# Notebook: a two-helix minibinder on an anti-sigma factor antagonist

The surface covered here is a mixed one. Arginines line part of it, small hydroxyl-bearing and apolar side chains fill the middle, and a nearby loop carries acidic residues next to a pair of alanines. It belongs to an anti-sigma factor antagonist from Amycolatopsis; the sequence shown may be one domain of the protein. Proteins of this family help control which genes are transcribed by binding regulators of sigma factors.

Every structure and every outcome below was computed, and nothing has been measured at the bench.

Target sequence: MAFDTEAAQPTPLAMTATEHPHDAITIEVAGDVDAATSPRLRARLRDLVESRPSAVVVDMTAVGFCDSSGLSVLVQLNRYCTESGIALSIRPSKVVRRAIELTGLLATLTMAD

Starting binder: MLTPEEEEEEELMKRLLIAFVRNAGAEMRKDGVSREVREEYAERIARSVRLALPDSEPLVPLVYRYFLN

Computed backbone of the complex, before any changes:
Amino acid sequence: MAFDTEAAQPTPLAMTATEHPHDAITIEVAGDVDAATSPRLRARLRDLVESRPSAVVVDMTAVGFCDSSGLSVLVQLNRYCTESGIALSIRPSKVVRRAIELTGLLATLTMAD
Amino acid sequence: MLTPEEEEEEELMKRLLIAFVRNAGAEMRKDGVSREVREEYAERIARSVRLALPDSEPLVPLVYRYFLN
Repeated sequence: MAFDTEAAQPTPLAMTATEHPHDAITIEVAGDVDAATSPRLRARLRDLVESRPSAVVVDMTAVGFCDSSGLSVLVQLNRYCTESGIALSIRPSKVVRRAIELTGLLATLTMAD
Repeated sequence: MLTPEEEEEEELMKRLLIAFVRNAGAEMRKDGVSREVREEYAERIARSVRLALPDSEPLVPLVYRYFLN
């Protein structure tokens, strides 16, 4: 029986935060963002913004899958940052940009291309 | 028991889900994405719905419809 190669496995979520001058933070996000991984992403982002940095860049250029769970995290983060005076921007992968476009969030989220 | 914050998040996810599957499914079919790939995508989304939106289980058939029809 030929072994089926369709069994692609979800890519685990990996996150790395870097602090920059002028109270700015970049968090690099890699892997898949779905309902199984988005709670960890949400928790990490909440922790990062508790210190009220001046700016946060969420670098999602290495994200290969993003659904409504991931978009929900971004929308909620954006609301918090707006209310808190934090400059938020998203550096998207093709997949993340497309998800943002298809849900009408381009007017809501700031892209950092 | 859902807190008010959790209830708001669930409603946001539901709204984003509907917009996403409707538009992504239509685009994939238009772009000629194979049925096999569309089915895999629908299955991943369905798993997310079951995990994150359990009281919205009736949306699972809609997810499949948008990606496979």

In the starting model, helix 1 of the binder lay along the target's helices. Its Glu8, Glu9 and Glu27 paired with target Arg79, Arg42 and Arg98, while Leu12, Met13, Leu16 and Phe20 supplied most of the apolar contact. Helix 2 faced the loops: binder Arg44 paired with target Asp32 and Asp34, Ser48 hydrogen-bonded to Asp67 and to the backbone of Ala35, and Leu51 rested on Ala35 and Ala36. This design was the first reference.

## 1. Met13 to Gln, Leu17 to Lys

With Met13 to Gln and Leu17 to Lys, both on helix 1, the candidate was predicted to bind far worse, and the reference stayed. Met13 had touched target Ser69 and Ser72; Gln13 kept only Ser72, adding a hydrogen bond. Lys17 contacted Ser68, which Leu17 had scarcely reached. Binder Leu16 lost Ser68 and Ile45 lost Asp67. The polar side chain at 13 may have been a poor exchange for an apolar one, but the two replacements were not separated.

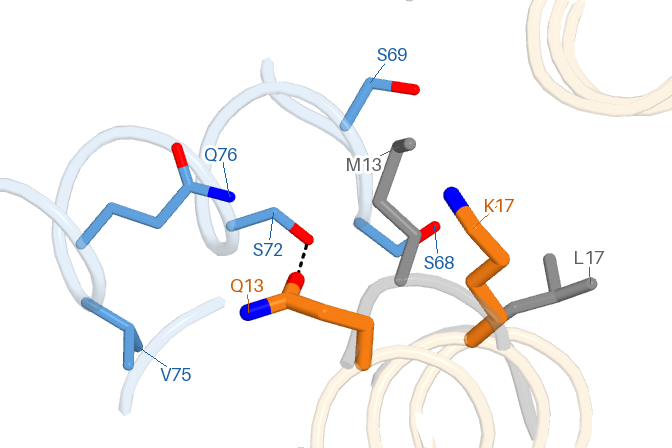
Close-up of Met13 to Gln and Leu17 to Lys near target Ser68, Ser69, Ser72, Val75 and Gln76, with old side chains gray, new ones orange and target residues blue. Dashes in these pictures mark polar contacts in a single prediction; the discussion ignores those that don't recur across predictions.

## 2. Phe20 to Leu

Phe20 to Leu, a single replacement on helix 1, improved predicted binding and became the new reference. Phe20 had packed against target Asp67, Ala99 and Thr103. Leu20 held all three and added Leu102, although binder Ile45 lost Asp67. A smaller, still apolar side chain probably suited this mixed patch better than the aromatic ring.

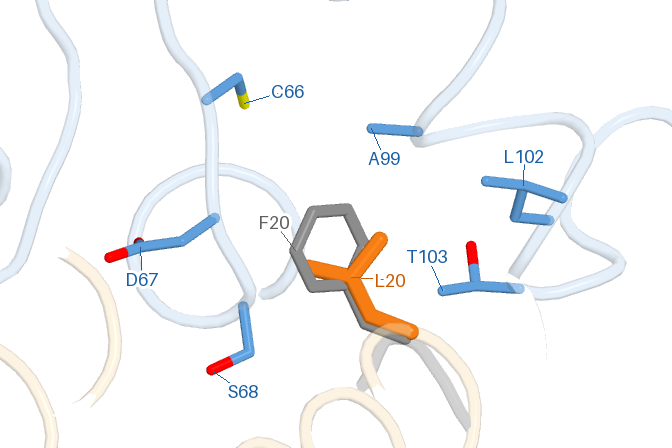
Close-up of Phe20 to Leu near target Cys66, Asp67, Ser68, Ala99, Leu102 and Thr103.

## 3. Glu9 to Arg, Met13 to Ile, Leu51 to Arg

The candidate carrying Glu9 to Arg, Met13 to Ile and Leu51 to Arg left predicted binding about unchanged, so the reference was kept. Glu9 had paired with target Arg42 and touched Gln76; Arg9 instead lay against Arg42, with like charges near both Arg42 and Arg46. Ile13 added Ser68 to the Ser69 contact of Met13. On helix 2, Arg51 kept Leu51's contacts with Ala35 and Ala36. Gains and losses may have cancelled, but this set could not show which was which.

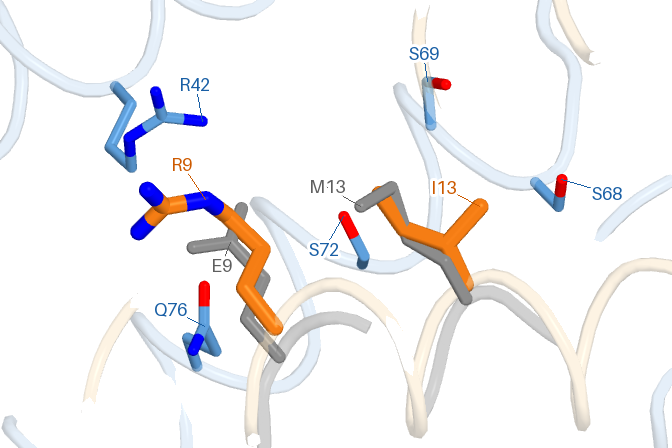
Close-up of Glu9 to Arg and Met13 to Ile near target Arg42, Ser68, Ser69, Ser72 and Gln76.

## 4. Glu8 to Tyr, Leu16 to Phe, Leu51 to Val

Combining Glu8 to Tyr, Leu16 to Phe and Leu51 to Val gave a large predicted loss, and the reference stood. In it, Glu8 paired with target Arg79, Leu16 packed among Ser68, Leu71, Ser72 and Leu105, and Leu51 covered Ala35 and Ala36. The candidate had no reliably placed binding pose, so its new contacts could not be read. Tyrosine cannot replace glutamate's negative charge opposite Arg79, which may have contributed.

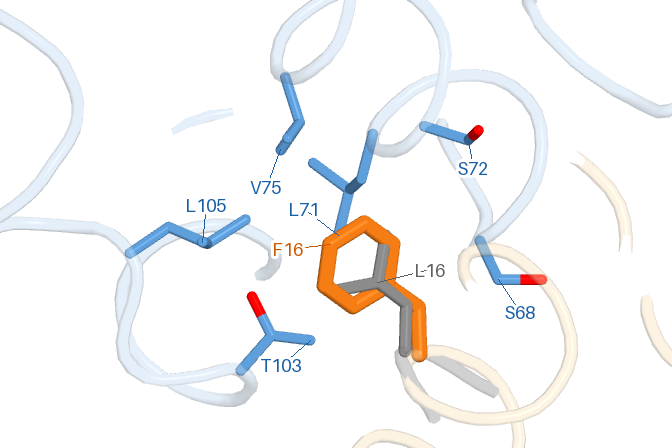
Close-up of Leu16 to Phe near target Ser68, Leu71, Ser72, Val75, Thr103 and Leu105.

## 5. Leu51 to Arg

Leu51 to Arg, tested alone on helix 2, ranked far lower than the reference, which was retained. The contacts did not explain the drop: Arg51 still lay against target Ala35 and Ala36, and binder Met13 even gained Ser72. A plausible reason is that a charged side chain suits two small apolar alanines less well than leucine does.

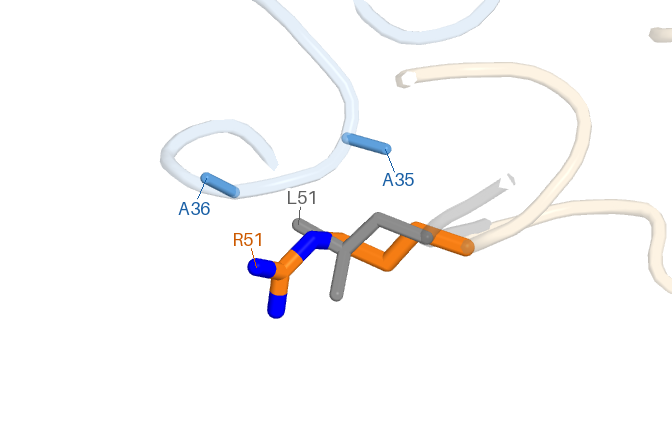
Close-up of Leu51 to Arg near target Ala35 and Ala36.

## 6. Leu12 to Gln, Glu27 to Asp, Leu51 to Val

For Leu12 to Gln, Glu27 to Asp and Leu51 to Val together, the modelled interaction became far weaker, and the reference did not change. Leu12 had packed on target Ser72 and Val75; Gln12 kept only Val75. Asp27 preserved the salt bridge with Arg98, while Val51 kept Ala35 but lost Ala36. New contacts from binder Leu16 to Thr103 and Arg44 to Asp32 did not rescue the candidate. Polarity at 12 was a likely contributor, though not an isolated one.

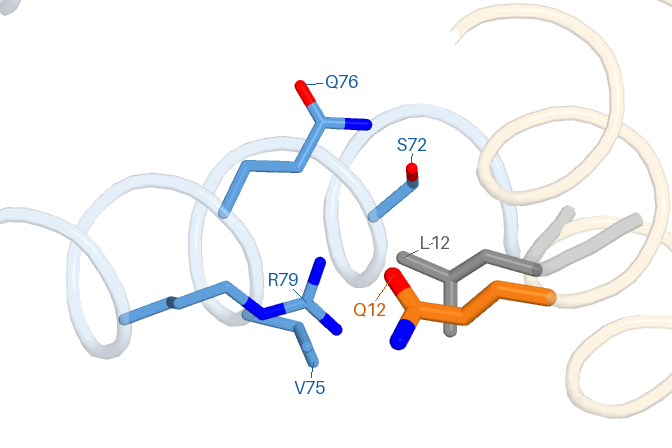
Close-up of Leu12 to Gln near target Ser72, Val75, Gln76 and Arg79.

## 7. Ala19 to Lys, Leu51 to Arg

Ala19 to Lys with Leu51 to Arg was predicted to bind worse, so neither was carried forward. Lys19 on helix 1 kept Ala19's contact with target Thr103, and Arg51 again touched Ala35 and Ala36. The contacts were silent on the cause. Since Leu51 to Arg had already lost by itself, it was the likelier source of the damage.

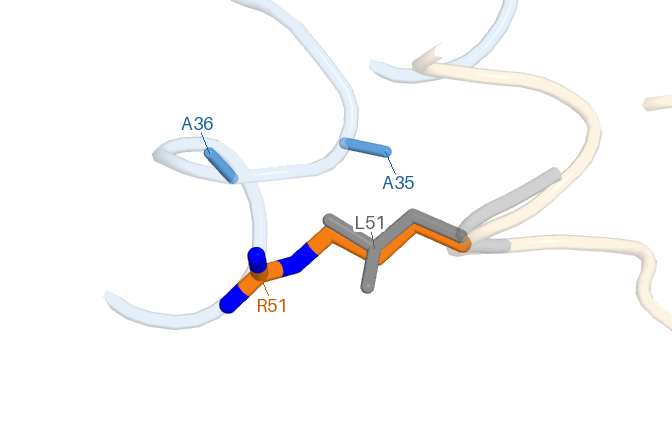
Close-up of Leu51 to Arg near target Ala35 and Ala36.

## 8. Glu9 to Tyr, Leu20 to Thr, Arg44 to Gln

Three replacements, Glu9 to Tyr, Leu20 to Thr and Arg44 to Gln, brought a large predicted loss and left the reference in place. There, Glu9 paired with target Arg42, Leu20 packed on Asp67, Ala99, Leu102 and Thr103, and Arg44 on helix 2 paired with Asp32 and Asp34. No trustworthy pose emerged for the candidate. Removing charge at 9 and 44, and apolar bulk at 20, may each have hurt.

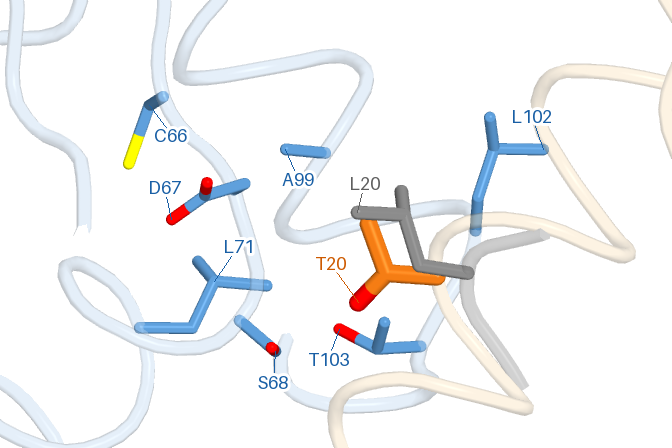
Close-up of Leu20 to Thr, laid onto the earlier design's pose, near target Cys66, Asp67, Ser68, Leu71, Ala99, Leu102 and Thr103.

## 9. Met13 to Ile, Ala19 to Lys

Met13 to Ile and Ala19 to Lys, both on helix 1, together ranked higher, and both were carried into the new reference. Ile13 touched target Ser68 where Met13 had touched Ser69. Lys19 stayed against Thr103, as Ala19 had, and binder Glu9 lost Gln76 while keeping its salt bridge with Arg42. These small shifts did not explain the predicted gain, and the pair was not split.

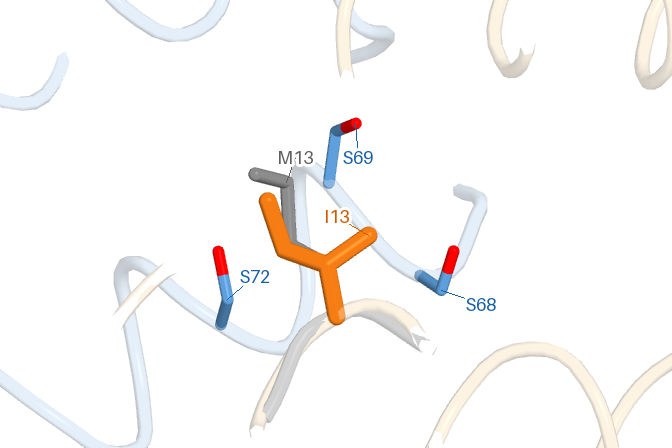
Close-up of Met13 to Ile near target Ser68, Ser69 and Ser72.

## 10. Leu51 to Arg

Leu51 to Arg, alone on the updated reference, was predicted to bind worse and was not kept. Arg51 touched target Ala35 and Ala36, just as Leu51 had. The contact list again offered no explanation, but the preference for an apolar side chain beside the alanines held on a second background.

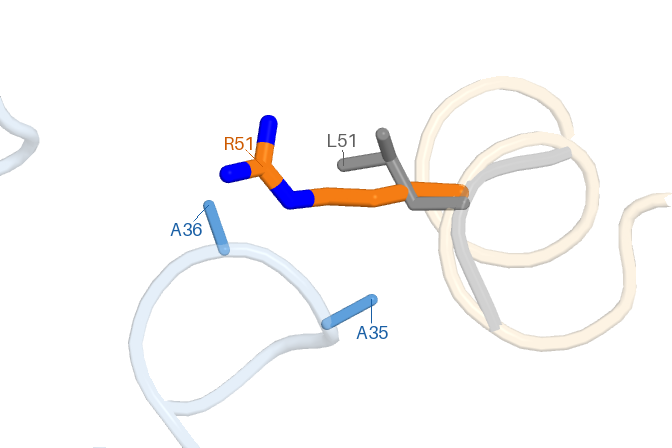
Close-up of Leu51 to Arg near target Ala35 and Ala36.

## 11. Leu12 to Glu, Ile13 to Val, Ala24 to Tyr

Under Leu12 to Glu, Ile13 to Val and Ala24 to Tyr, all on helix 1, predicted binding was reduced, and the reference remained. Glu12 kept target Val75, hydrogen-bonded to Ser72 and paired with Arg79. Val13 held Ser68, and Tyr24 packed on Phe3 and Leu102, where Ala24 had made only marginal contact with Leu102. Despite the new polar contacts, a charge in leucine's place next to Val75 may have been costly.

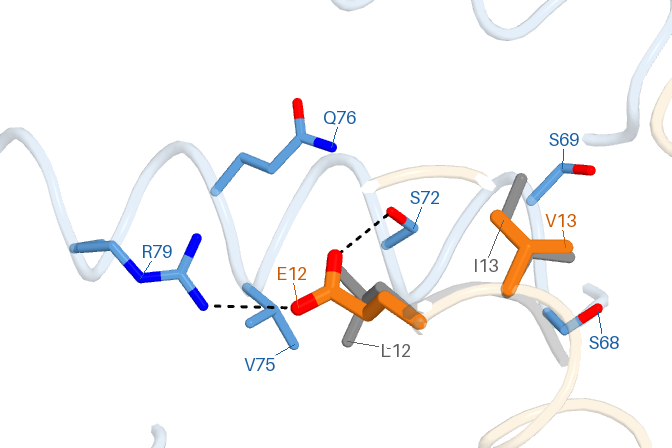
Close-up of Leu12 to Glu and Ile13 to Val near target Ser68, Ser69, Ser72, Val75, Gln76 and Arg79.

## 12. Ser48 to Thr

Ser48 to Thr, a lone replacement on helix 2, weakened the modelled interaction, and serine was retained. Ser48 had hydrogen-bonded to target Asp67 and to the backbone of Ala35. Thr48 kept the Asp67 bond and packed on both residues, but lost the bond to Ala35's backbone. Binder Ile13 gained Ser69. The lost hydrogen bond probably mattered more than the added methyl contact.

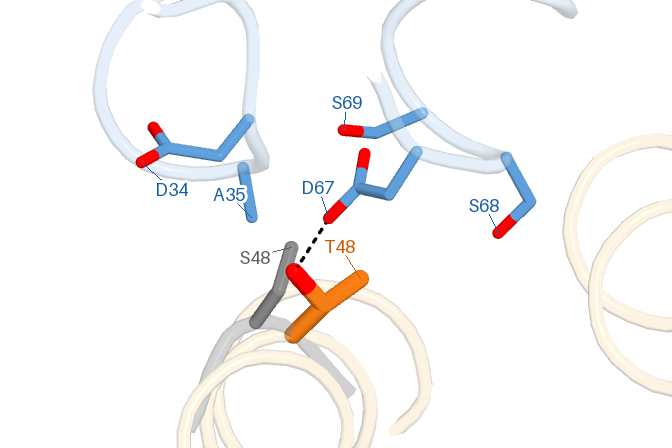
Close-up of Ser48 to Thr near target Asp34, Ala35, Asp67, Ser68 and Ser69.

## 13. Glu40 to Trp

With Glu40 to Trp on helix 2, predicted binding was about the same, so the reference was not replaced. Glu40 had only grazed target Thr5, whereas Trp40 packed on Phe65. An added contact between aromatic residues therefore brought no clear predicted benefit here.

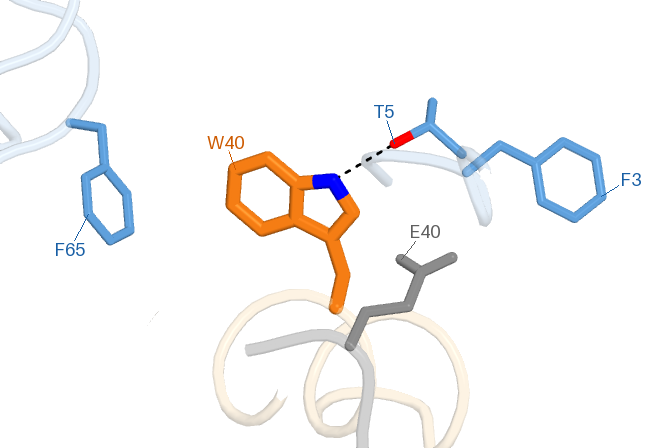
Close-up of Glu40 to Trp near target Phe3, Thr5 and Phe65.

## 14. Glu9 to Arg, Gly25 to Ala, Glu40 to Arg

Glu9 to Arg, Gly25 to Ala and Glu40 to Arg gave a predicted gain as a set, and all three entered the new reference. Arg9 gave up the salt bridge with target Arg42 and lay against it, near Arg46 as well, despite the like charges. Neither Ala25 nor Arg40 made steady target contact. The interface did not account for the improvement; alanine generally favors a helix more than glycine does, which may have helped.

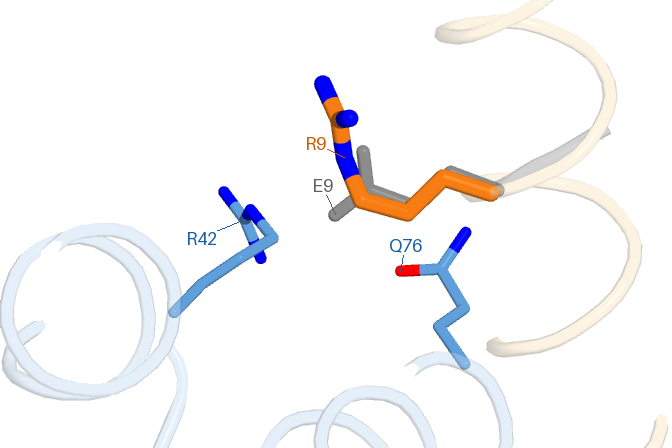
Close-up of Glu9 to Arg near target Arg42 and Gln76.

## 15. Glu7 to Arg, Glu39 to Arg, Leu51 to Arg

The candidate with Glu7 to Arg, Glu39 to Arg and Leu51 to Arg ranked level with the reference, which was kept. Positions 7 and 39 had no steady target contact before or after. Arg51 retained target Ala35 and Ala36, and binder Glu27 gained packing on Arg98. The other replacements may have offset a cost at 51, but the contacts could not confirm it.

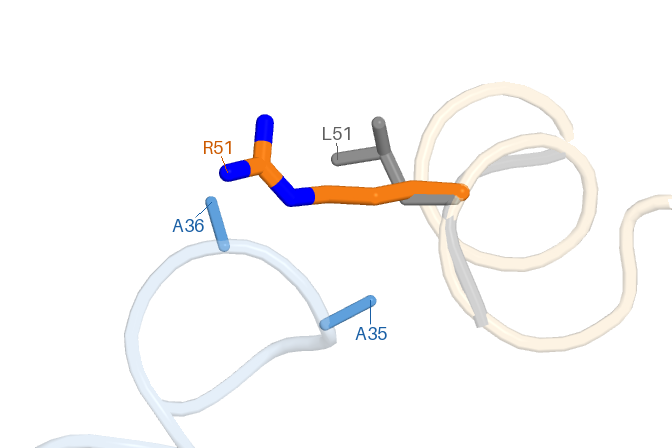
Close-up of Leu51 to Arg near target Ala35 and Ala36.

## 16. Leu20 to Glu, Arg47 to Gln

Leu20 to Glu with Arg47 to Gln led to a predicted loss, leaving the reference unchanged. Leu20 had packed on target Asp67, Ala99, Leu102 and Thr103. Glu20 kept only Asp67, adding a hydrogen bond to the backbone of Ser68. Position 47 made no steady contact either way, and binder Arg44 gained Pro10. Placing a negative charge beside Asp67, in place of apolar packing, was a probable handicap.

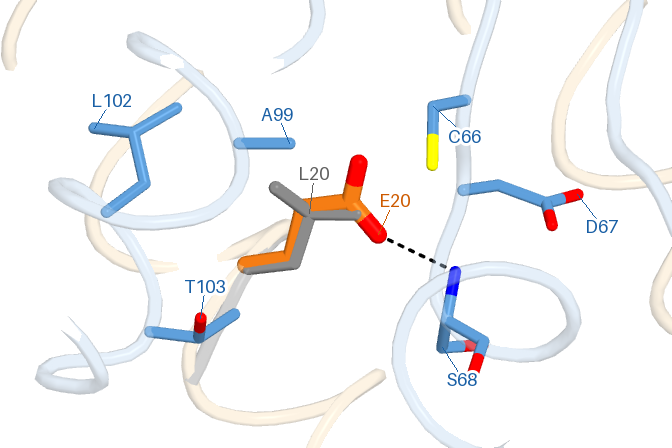
Close-up of Leu20 to Glu near target Cys66, Asp67, Ser68, Ala99, Leu102 and Thr103.

## 17. Glu5 to Val, Glu27 to Ile, Ser48 to Val

Glu5 to Val, Glu27 to Ile and Ser48 to Val together were predicted to bind worse, and none was adopted. Val5 lost the salt bridge with target Arg46, and Ile27 lost the one with Arg98. Val48 packed on Asp67 but made neither of serine's hydrogen bonds. Binder Leu20 also lost Ala99. Apolar side chains could not replace these polar pairings, though the share of each was unresolved.

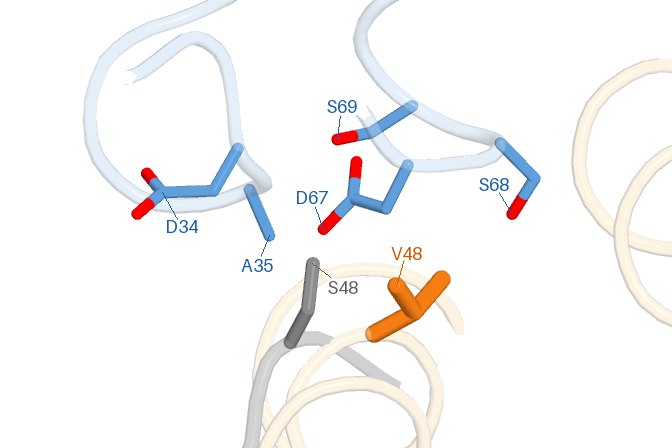
Close-up of Ser48 to Val near target Asp34, Ala35, Asp67, Ser68 and Ser69.

## 18. Val37 to Ala, Leu53 to Gly

Val37 to Ala on helix 2 and Leu53 to Gly in a loop left predicted binding about unchanged, and the reference stayed. Ala37 touched target Thr5, which Val37 had not steadily done; position 53 made no steady contact in either design. Binder Ile13 gained Ser72 and a hydrogen bond from its backbone to Ser68, Ile45 gained Phe65, and Leu16 lost Leu105. These shifts produced no clear net effect.

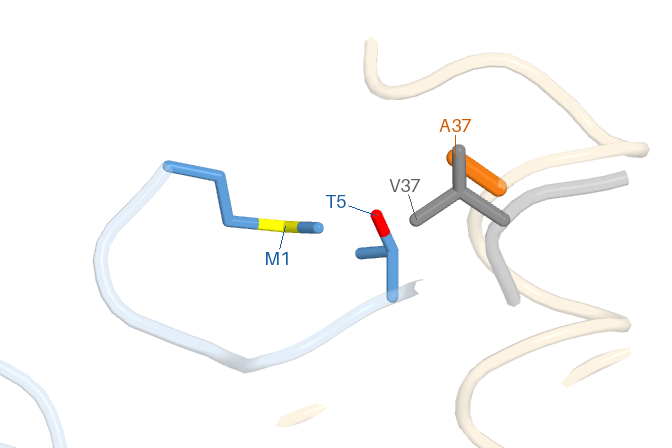
Close-up of Val37 to Ala near target Met1 and Thr5.

## The final reference

The best design was the reference set in trial 14. It combined Phe20 to Leu, Met13 to Ile, Ala19 to Lys, Glu9 to Arg, Gly25 to Ala and Glu40 to Arg, and was predicted to bind far better than the starting design.

Final binder: MLTPEEEEREELIKRLLIKLVRNAAAEMRKDGVSREVRERYAERIARSVRLALPDSEPLVPLVYRYFLN

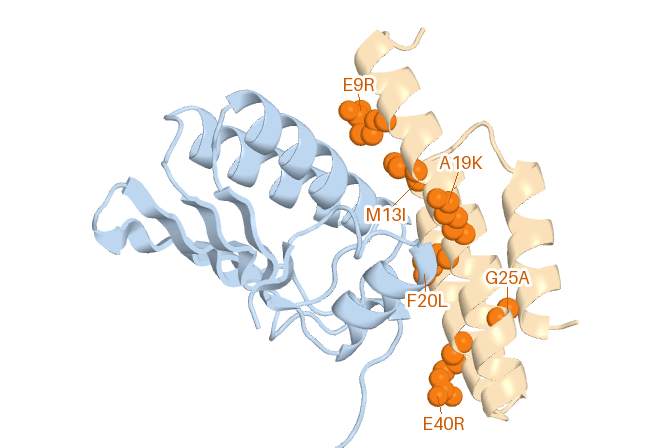
The whole final complex, with the target pale blue, the binder pale orange and the side chains that differ from the start shown as orange spheres.

## What this target wants from a binder

The predictions favored an apolar stripe on helix 1. Leucine at 20 had the clearest support, beating phenylalanine in a direct swap; threonine and glutamate there appeared only in losing sets. Leucine at 12 faced target Ser72 and Val75, and both polar replacements came in losing combinations. Position 13 seemed to want an apolar residue, with isoleucine part of a winning pair. Leucine at 16 packed centrally, but its one replacement was never isolated.

On helix 2, serine at 48 was favored for its hydrogen bonds to target Asp67 and the backbone of Ala35; even threonine lost. Leucine at 51 suited Ala35 and Ala36, and arginine lost both times it was tested alone.

Charge pairing framed this core. Binder Glu5, Glu8 and Glu27 faced target Arg46, Arg79 and Arg98, while binder Arg44 faced Asp32 and Asp34. Removing these charges occurred only in losing sets, so keeping them is the cautious choice. Opposite charge was not a universal rule, however: arginine at 9, near Arg42 and Arg46, belonged to a winning set, as did lysine at 19 beside Thr103, though neither was credited alone.

What the predictions advise against is polarity in the apolar stripe, arginine against the alanines, and any change at 48 that gives up its hydrogen bonds. Extra contact by itself was a poor guide.